Interviewer: An arginine stands out on one strand of our target, a NUDIX domain-containing protein, facing a helical minibinder of 73 residues.

The target sequence is: MLADPRVRVISIAAISRPNDGAILAMRCYDPARSLVFYRPLGGAVEFGESTAETVRRELLEEIDREVIVGRRLGVLENVFVYDGRPGHEIIFVWQADFADAAAYLEETFTYQEDSGLSGDAIWVYPDKLASQGIPLFPTGLTELLKRR

The starting binder is: LDDEDDGELDEDGLTPSKRRRQEMIIVAMAIVTIAYRRLDAEYGDEFPEEMAEVEELHDRIQAILQKELDALQ

How do they meet?

Designer: Every structure and binding effect here is a model's prediction, with nothing measured. The arginine is the target's Arg71, which forms salt bridges with binder Asp40 and Asp45. Binder Arg37 pairs with target Asp97, and earlier turns of the same first helix cover target Pro18, Asn19, Ala101, Tyr104 and Leu105. All replacements are in the binder, and each mutant is compared with the template, the best design so far.

Interviewer: After p.Arg37Gln + p.Asp45Lys, does the binder attach better?

Designer: No, it is predicted to attach far less well, so the template stays. No reliable placement emerges. Glutamine lacks the charge that pairs with target Asp97, and lysine would repel target Arg71, so both bridges are probably forfeited.

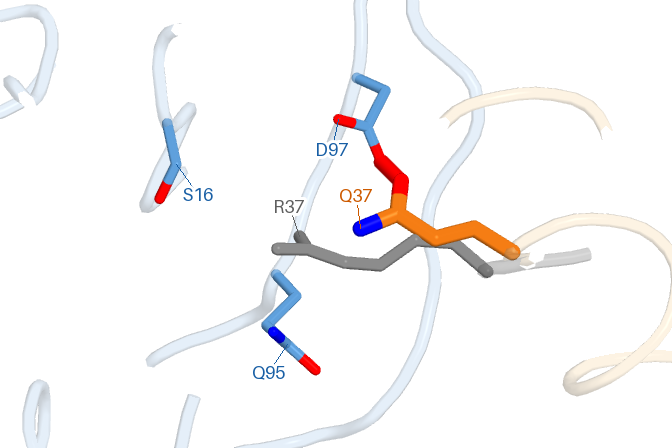
The p.Arg37Gln replacement is shown with the old side chain gray, the new one orange, and target Ser16, Gln95 and Asp97 blue. The close-ups each come from a single predicted structure, whose polar contacts are dashed; the text goes by what most predictions agree on, which may be fewer bonds.

Interviewer: Is the binder improved by p.Ile31Thr + p.Gln66Asn?

Designer: It appears so in the prediction, and this becomes the template. The contacts don't explain why: positions 31 and 66 still only graze target Ala101 and Asn19, while binder Ile34 leaves target Asp97 and binder Ala41 leaves target Gly70.

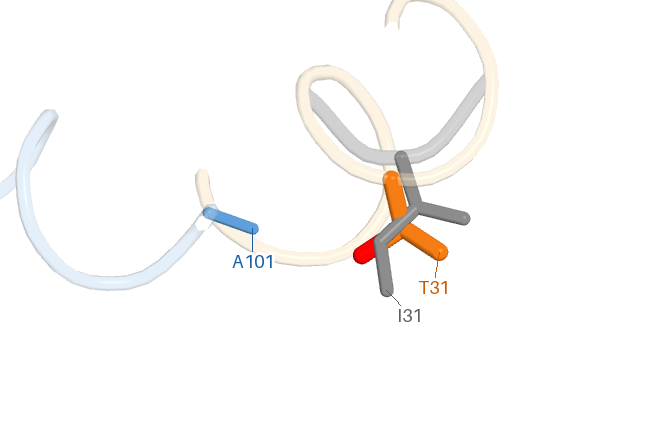
Here p.Ile31Thr appears beside target Ala101.

Interviewer: Does p.Val27Trp + p.Ile34Met gain affinity?

Designer: No, predicted affinity falls sharply. In the template, Val27 rests on target Leu105, and Ile34 on target Ile68 and Ala101. The mutant has no dependable bound arrangement, perhaps because bulkier or longer side chains fit poorly where compact, branched ones sit.

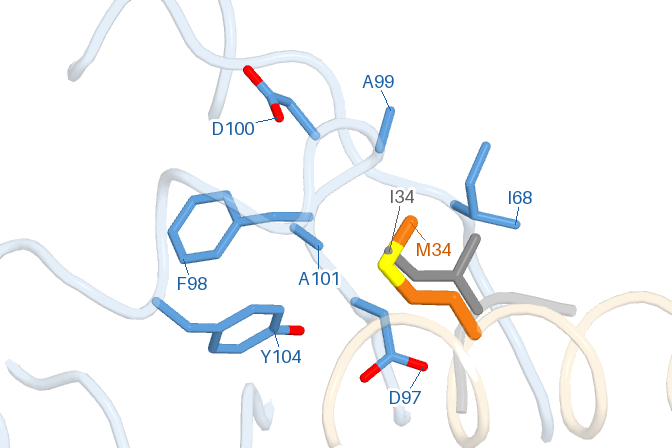
Target residues including Ile68, Asp97, Ala101 and Tyr104 surround p.Ile34Met.

Interviewer: Does the binder hold on better with p.Met29Glu + p.Arg38Val?

Designer: No, its modelled hold is weaker. Glu29 keeps methionine's contact with target Asn19 but loses Pro18, and Val38 scarcely reaches target Ile68, which arginine lies against. Binder Thr33 picks up target Pro18, but the lost nonpolar contact may outweigh that.

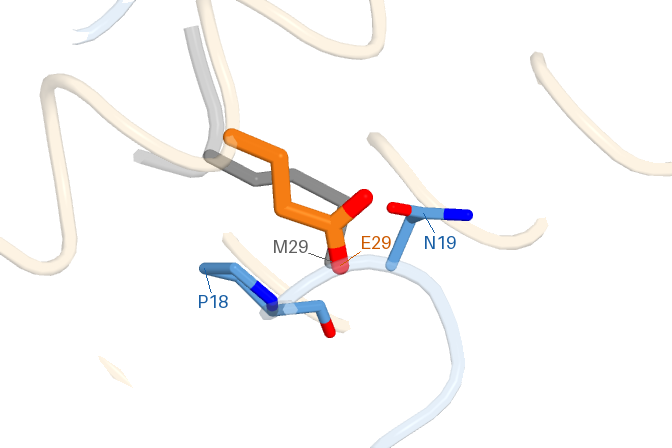
Target Pro18 and Asn19 accompany p.Met29Glu.

Interviewer: Is p.Ala35Pro + p.Gln62Met an improvement?

Designer: It is predicted to be, and both enter the template. Met62, on the second helix, settles against target Pro18, where glutamine has no lasting contact; a flexible hydrophobic chain plausibly suits that ring. Position 35 stays off the target, though proline can bend a helix. Binder Asp40 gains packing and a backbone hydrogen bond with target Arg71, and binder Ile34 trades target Ala101 for Asp97. Either replacement could be responsible.

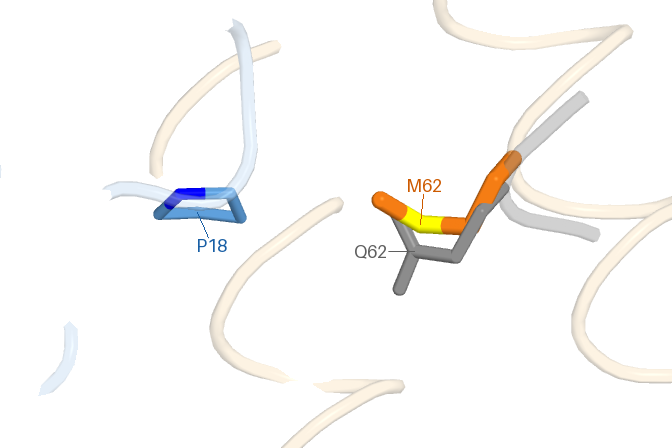
Here p.Gln62Met appears with target Pro18.

Interviewer: Does p.Glu23Lys + p.Arg37Tyr raise affinity?

Designer: No, computed affinity drops greatly. Lys23 touches target Leu105 as glutamate does. Tyr37 still lies against target Gln95 and Asp97, but its neutral ring cannot make the salt bridge, a likely cost. Binder Ala41 also loses target Arg71.

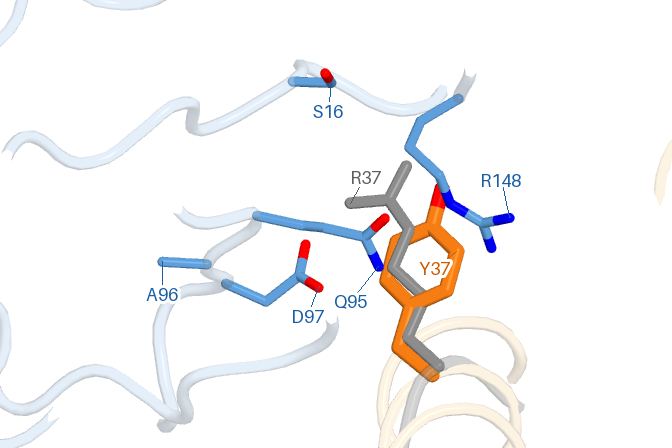
Target residues including Gln95, Asp97 and Arg148 frame p.Arg37Tyr.

Interviewer: After p.Ala30Lys + p.Asp45Asn, is attachment better?

Designer: No, it is predicted to be much poorer, with no trustworthy placement. Ala30 nestles against target Ala101 and Tyr104, where a long, charged lysine may not fit. Asparagine also removes a charge that pairs with target Arg71.

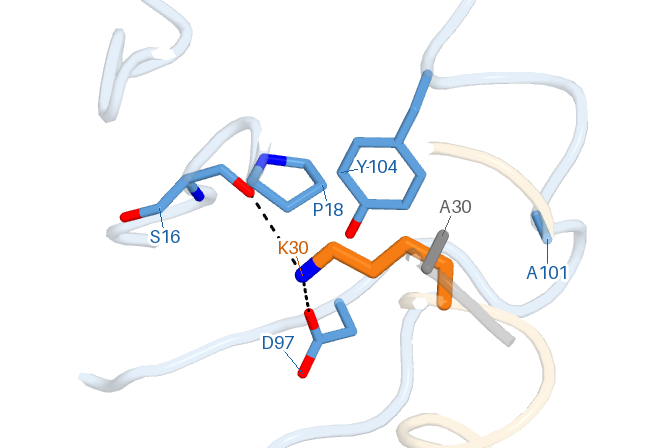
Here p.Ala30Lys sits among target Ser16, Pro18, Asp97, Ala101 and Tyr104.

Interviewer: Does p.Asp40Glu + p.Asp45Gly improve the binder?

Designer: It appears not; modelled binding worsens. Glu40 keeps the salt bridge to target Arg71 but loses the backbone hydrogen bond, and Gly45 gives up its bridge. Binder Ala41 slips off that arginine too, suggesting a looser grip around it.

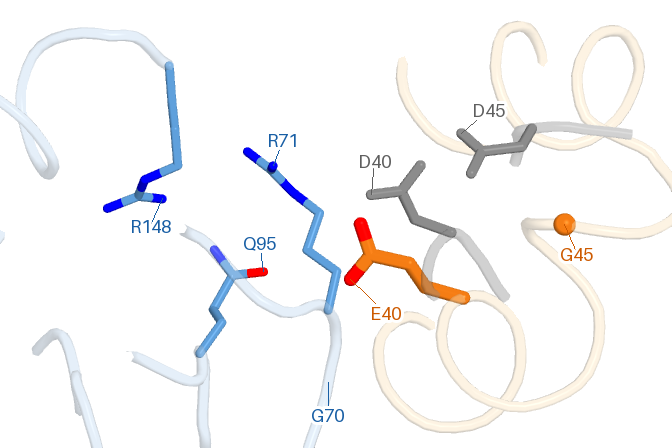
Target Gly70, Arg71, Gln95 and Arg148 accompany p.Asp40Glu + p.Asp45Gly.

Interviewer: Is there an affinity gain from p.Glu23Asp + p.Arg37Glu?

Designer: No, a large loss is predicted, and the binder's placement becomes uncertain. Glu37 would face target Asp97 with a like charge, probably turning attraction into repulsion. The shorter Asp23 might also fall short of target Leu105.

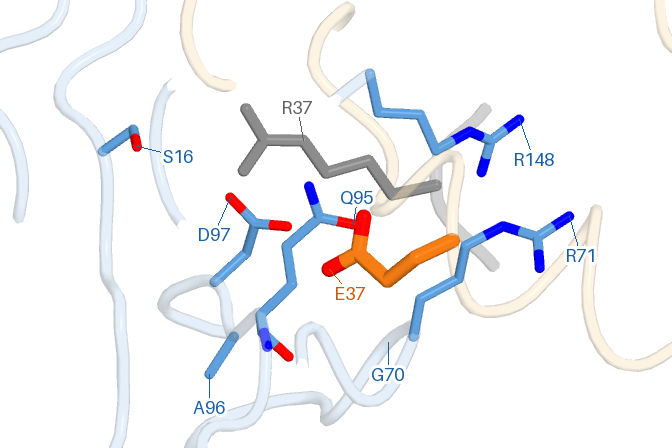
Laid onto the earlier design's pose, p.Arg37Glu appears near target Arg71, Gln95 and Asp97.

Interviewer: Does the binder attach better with p.Asp40Asn + p.Ala41Thr?

Designer: No, less well in the model. Asn40 retains the backbone hydrogen bond to target Arg71 but loses the salt bridge and packing. Thr41 keeps target Gly70 and loses Arg71. An amide seems an incomplete substitute for the acid, though threonine may share the blame.

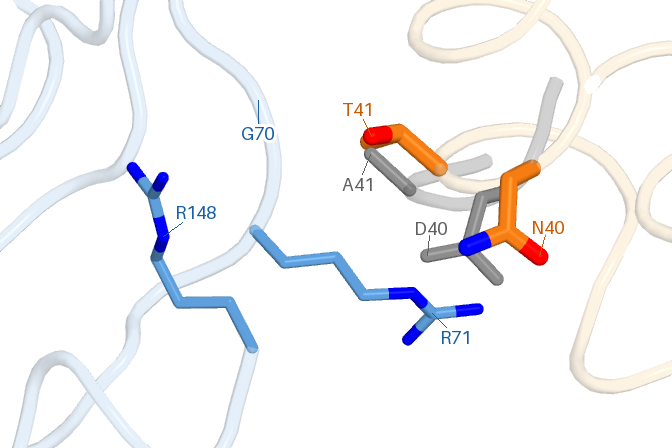
Target Gly70, Arg71 and Arg148 frame p.Asp40Asn + p.Ala41Thr.

Interviewer: Is the design improved by p.Ile34Val + p.Arg37Gly?

Designer: Apparently not; predicted binding weakens. Val34 keeps target Asp97 and adds Ile68, but Gly37 merely brushes target Gly70. Losing arginine's salt bridge and its packing on target Gln95 and Asp97 probably outweighs the addition.

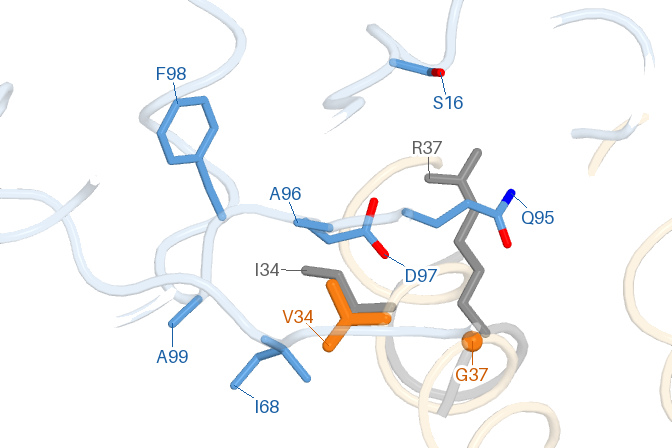
Here p.Ile34Val + p.Arg37Gly appears near target Ile68, Gln95 and Asp97.

Interviewer: Does p.Met62Arg + p.Asn66Met increase affinity?

Designer: No, it reduces computed affinity. Arg62 exchanges packing on target Pro18 for a hydrogen bond to its backbone, while Met66 makes fuller contact with target Asn19. An exposed hydrogen bond competes with water, so it may not repay the lost hydrophobic contact.

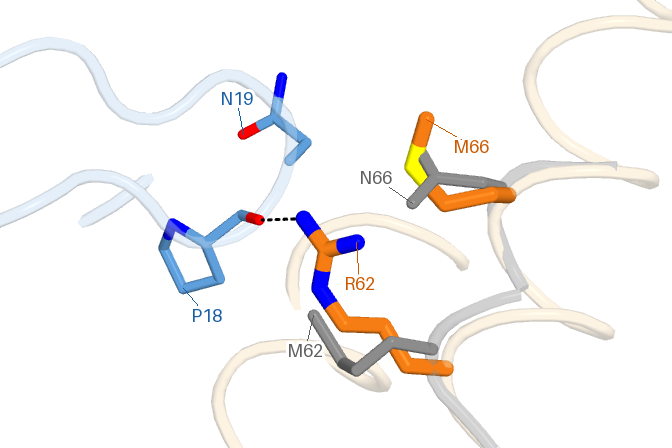
Target Pro18 and Asn19 are drawn with p.Met62Arg + p.Asn66Met.

Interviewer: After p.Arg38Glu + p.Leu69Val, does it hold on better?

Designer: No, a weaker hold is expected. Glu38 still meets target Ile68, while Val69 loses a faint touch on target Asn19. Binder Ala41 loses target Arg71, and binder Ile34 gains target Ala101. These small shifts offer no clear cause.

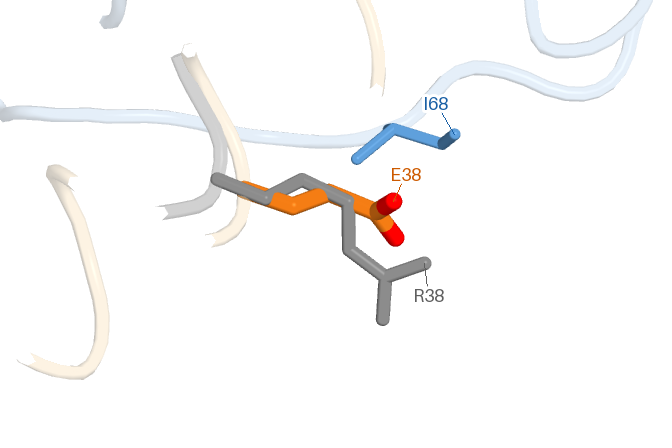
Here p.Arg38Glu lies beside target Ile68.

Interviewer: Is the binder improved by p.Arg38Gln + p.Tyr43Leu?

Designer: It appears not; predicted binding is about the same, and the template stays. Gln38 leans on target Ile68 as arginine does, and position 43 has no steady partner either way. The positive charge at 38 looks dispensable.

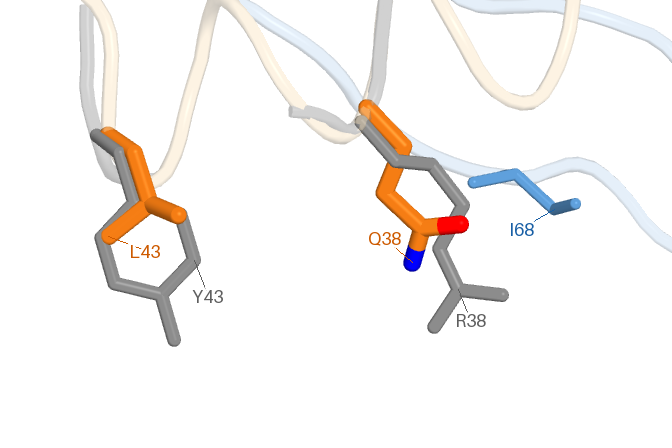
Target Ile68 is drawn with p.Arg38Gln + p.Tyr43Leu.

Interviewer: Does p.Arg37Met + p.Leu69Val gain affinity?

Designer: No, modelled affinity is far lower. Met37 spreads over target Ile68, Gln95, Ala96 and Asp97 without a salt bridge, while position 69 still skims target Asn19. Binder Asp40 and Ala41 each lose a contact with target Arg71. Broader packing seemingly cannot replace charge pairing.

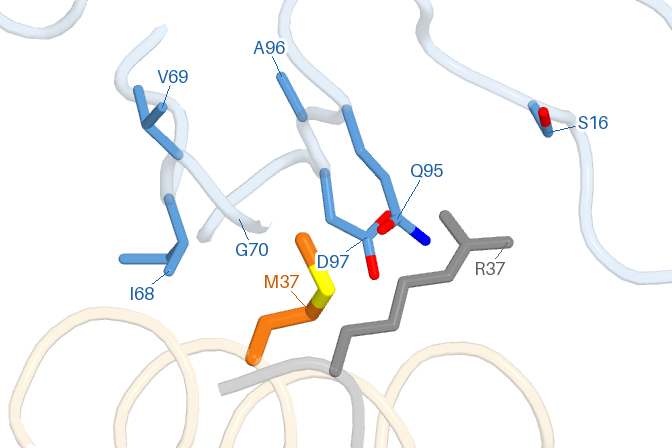
Target residues including Ile68, Gln95, Ala96 and Asp97 surround p.Arg37Met.

Interviewer: Is attachment better after p.Ile26Leu + p.Ala41Arg?

Designer: No, it is predicted to be worse. Leu26 keeps target Asn19 and Leu105. Arg41 hydrogen-bonds to the backbone of target Val69 and Gly70, but loses alanine's contact with target Arg71 and approaches target Arg56, where repulsion may outweigh the new bonds.

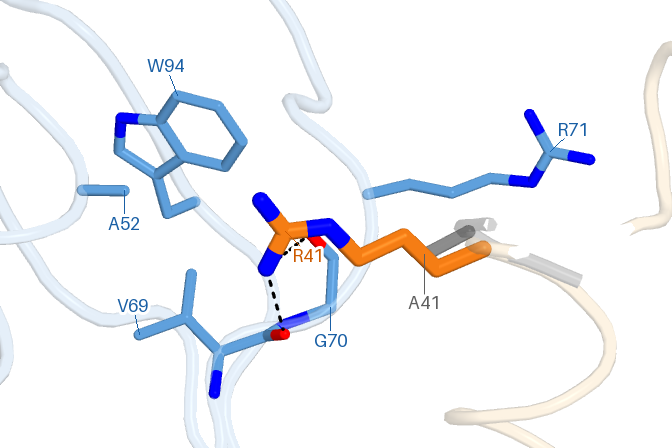
Here p.Ala41Arg appears with target Ala52, Val69, Gly70, Arg71 and Trp94.

Interviewer: Does p.Arg38Leu + p.Ala41Leu improve things?

Designer: It seems not; computed binding hardly changes, so neither is kept. Leu38 only grazes target Ile68, and Leu41 keeps target Gly70 but not Arg71. Binder Arg37 gains a hydrogen bond to target Gln95 yet nears the like-charged Arg148, and binder Met62 leaves target Pro18. Gains and losses may cancel.

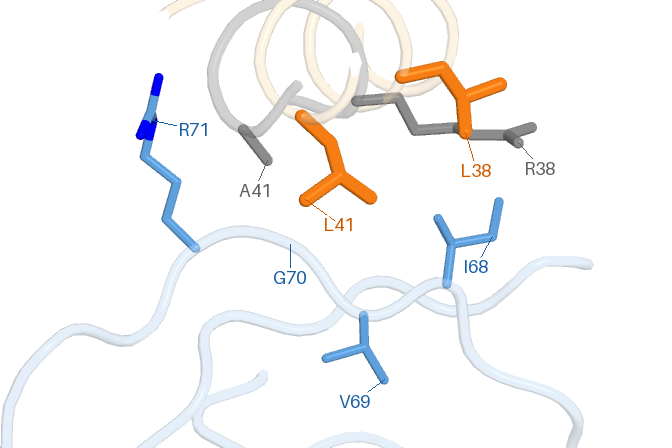
Target Ile68, Val69, Gly70 and Arg71 accompany p.Arg38Leu + p.Ala41Leu.

Interviewer: Does affinity rise with p.Met29Gln + p.Gly44Tyr?

Designer: No, predicted affinity falls steeply, and no convincing complex forms. Glutamine is more polar than the methionine covering target Pro18 and Asn19. Tyrosine could crowd the spot where Gly44 just reaches target Arg71. Either might contribute.

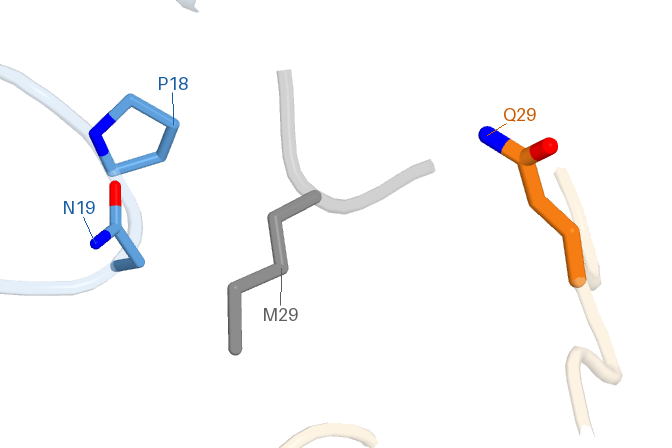
Laid onto the earlier design's pose, p.Met29Gln appears beside target Pro18 and Asn19.

Interviewer: After p.Ile26Gln + p.Arg38Ala, does the binder attach better?

Designer: Yes, it is predicted to, and this becomes the template. Gln26 keeps target Asn19 and Leu105, while Ala38 nearly lets go of target Ile68. Binder Thr33 gains target Pro18, and binder Ile34 gains target Ala101 and Tyr104. The helix may seat more snugly, though the credit belongs to the pair.

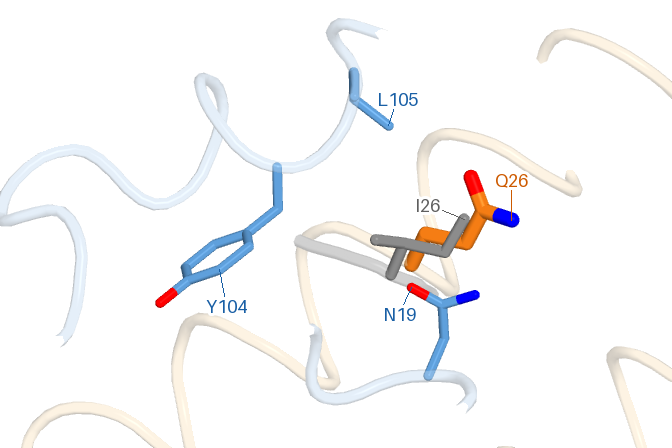
Target Asn19, Tyr104 and Leu105 frame p.Ile26Gln.

Interviewer: Which design is best overall?

Designer: That one, predicted to bind far better than the start. It carries p.Ile26Gln + p.Ile31Thr + p.Ala35Pro + p.Arg38Ala + p.Gln62Met + p.Gln66Asn.

Its sequence is: LDDEDDGELDEDGLTPSKRRRQEMIQVAMATVTIPYRALDAEYGDEFPEEMAEVEELHDRIMAILNKELDALQ

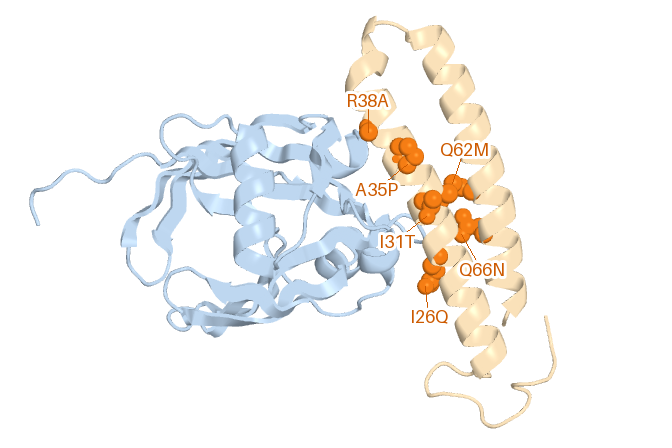
The whole final complex shows the target in pale blue and the binder in pale orange, with side chains that differ from the start as orange spheres.

Interviewer: What does this target want from a binder?

Designer: The predictions favor complementary charges beside a close-fitting hydrophobic patch, though paired replacements make each position's role an inference. Binder position 37 wants arginine, which bridges to target Asp97 and, in the final design, hydrogen-bonds to the backbone of target Ser16. Every mutant without it fares worse. Aspartates at binder 40 and 45 suit target Arg71, and binder Asp40 and Glu55 also pair with target Arg148.

For packing, the predictions favor compact binder Val27, Ala30 and Ile34 against the target helix bearing Ala101, Tyr104 and Leu105, and methionines at binder 29 and 62 by the target's Pro18 and Asn19 loop. Binder position 26 accepts glutamine, 38 can be small and neutral, and 41 takes alanine or leucine. They argue against neutralizing or reversing the bridging charges, putting arginine at 41 or 62, and adding bulk at 27, 30 or 44.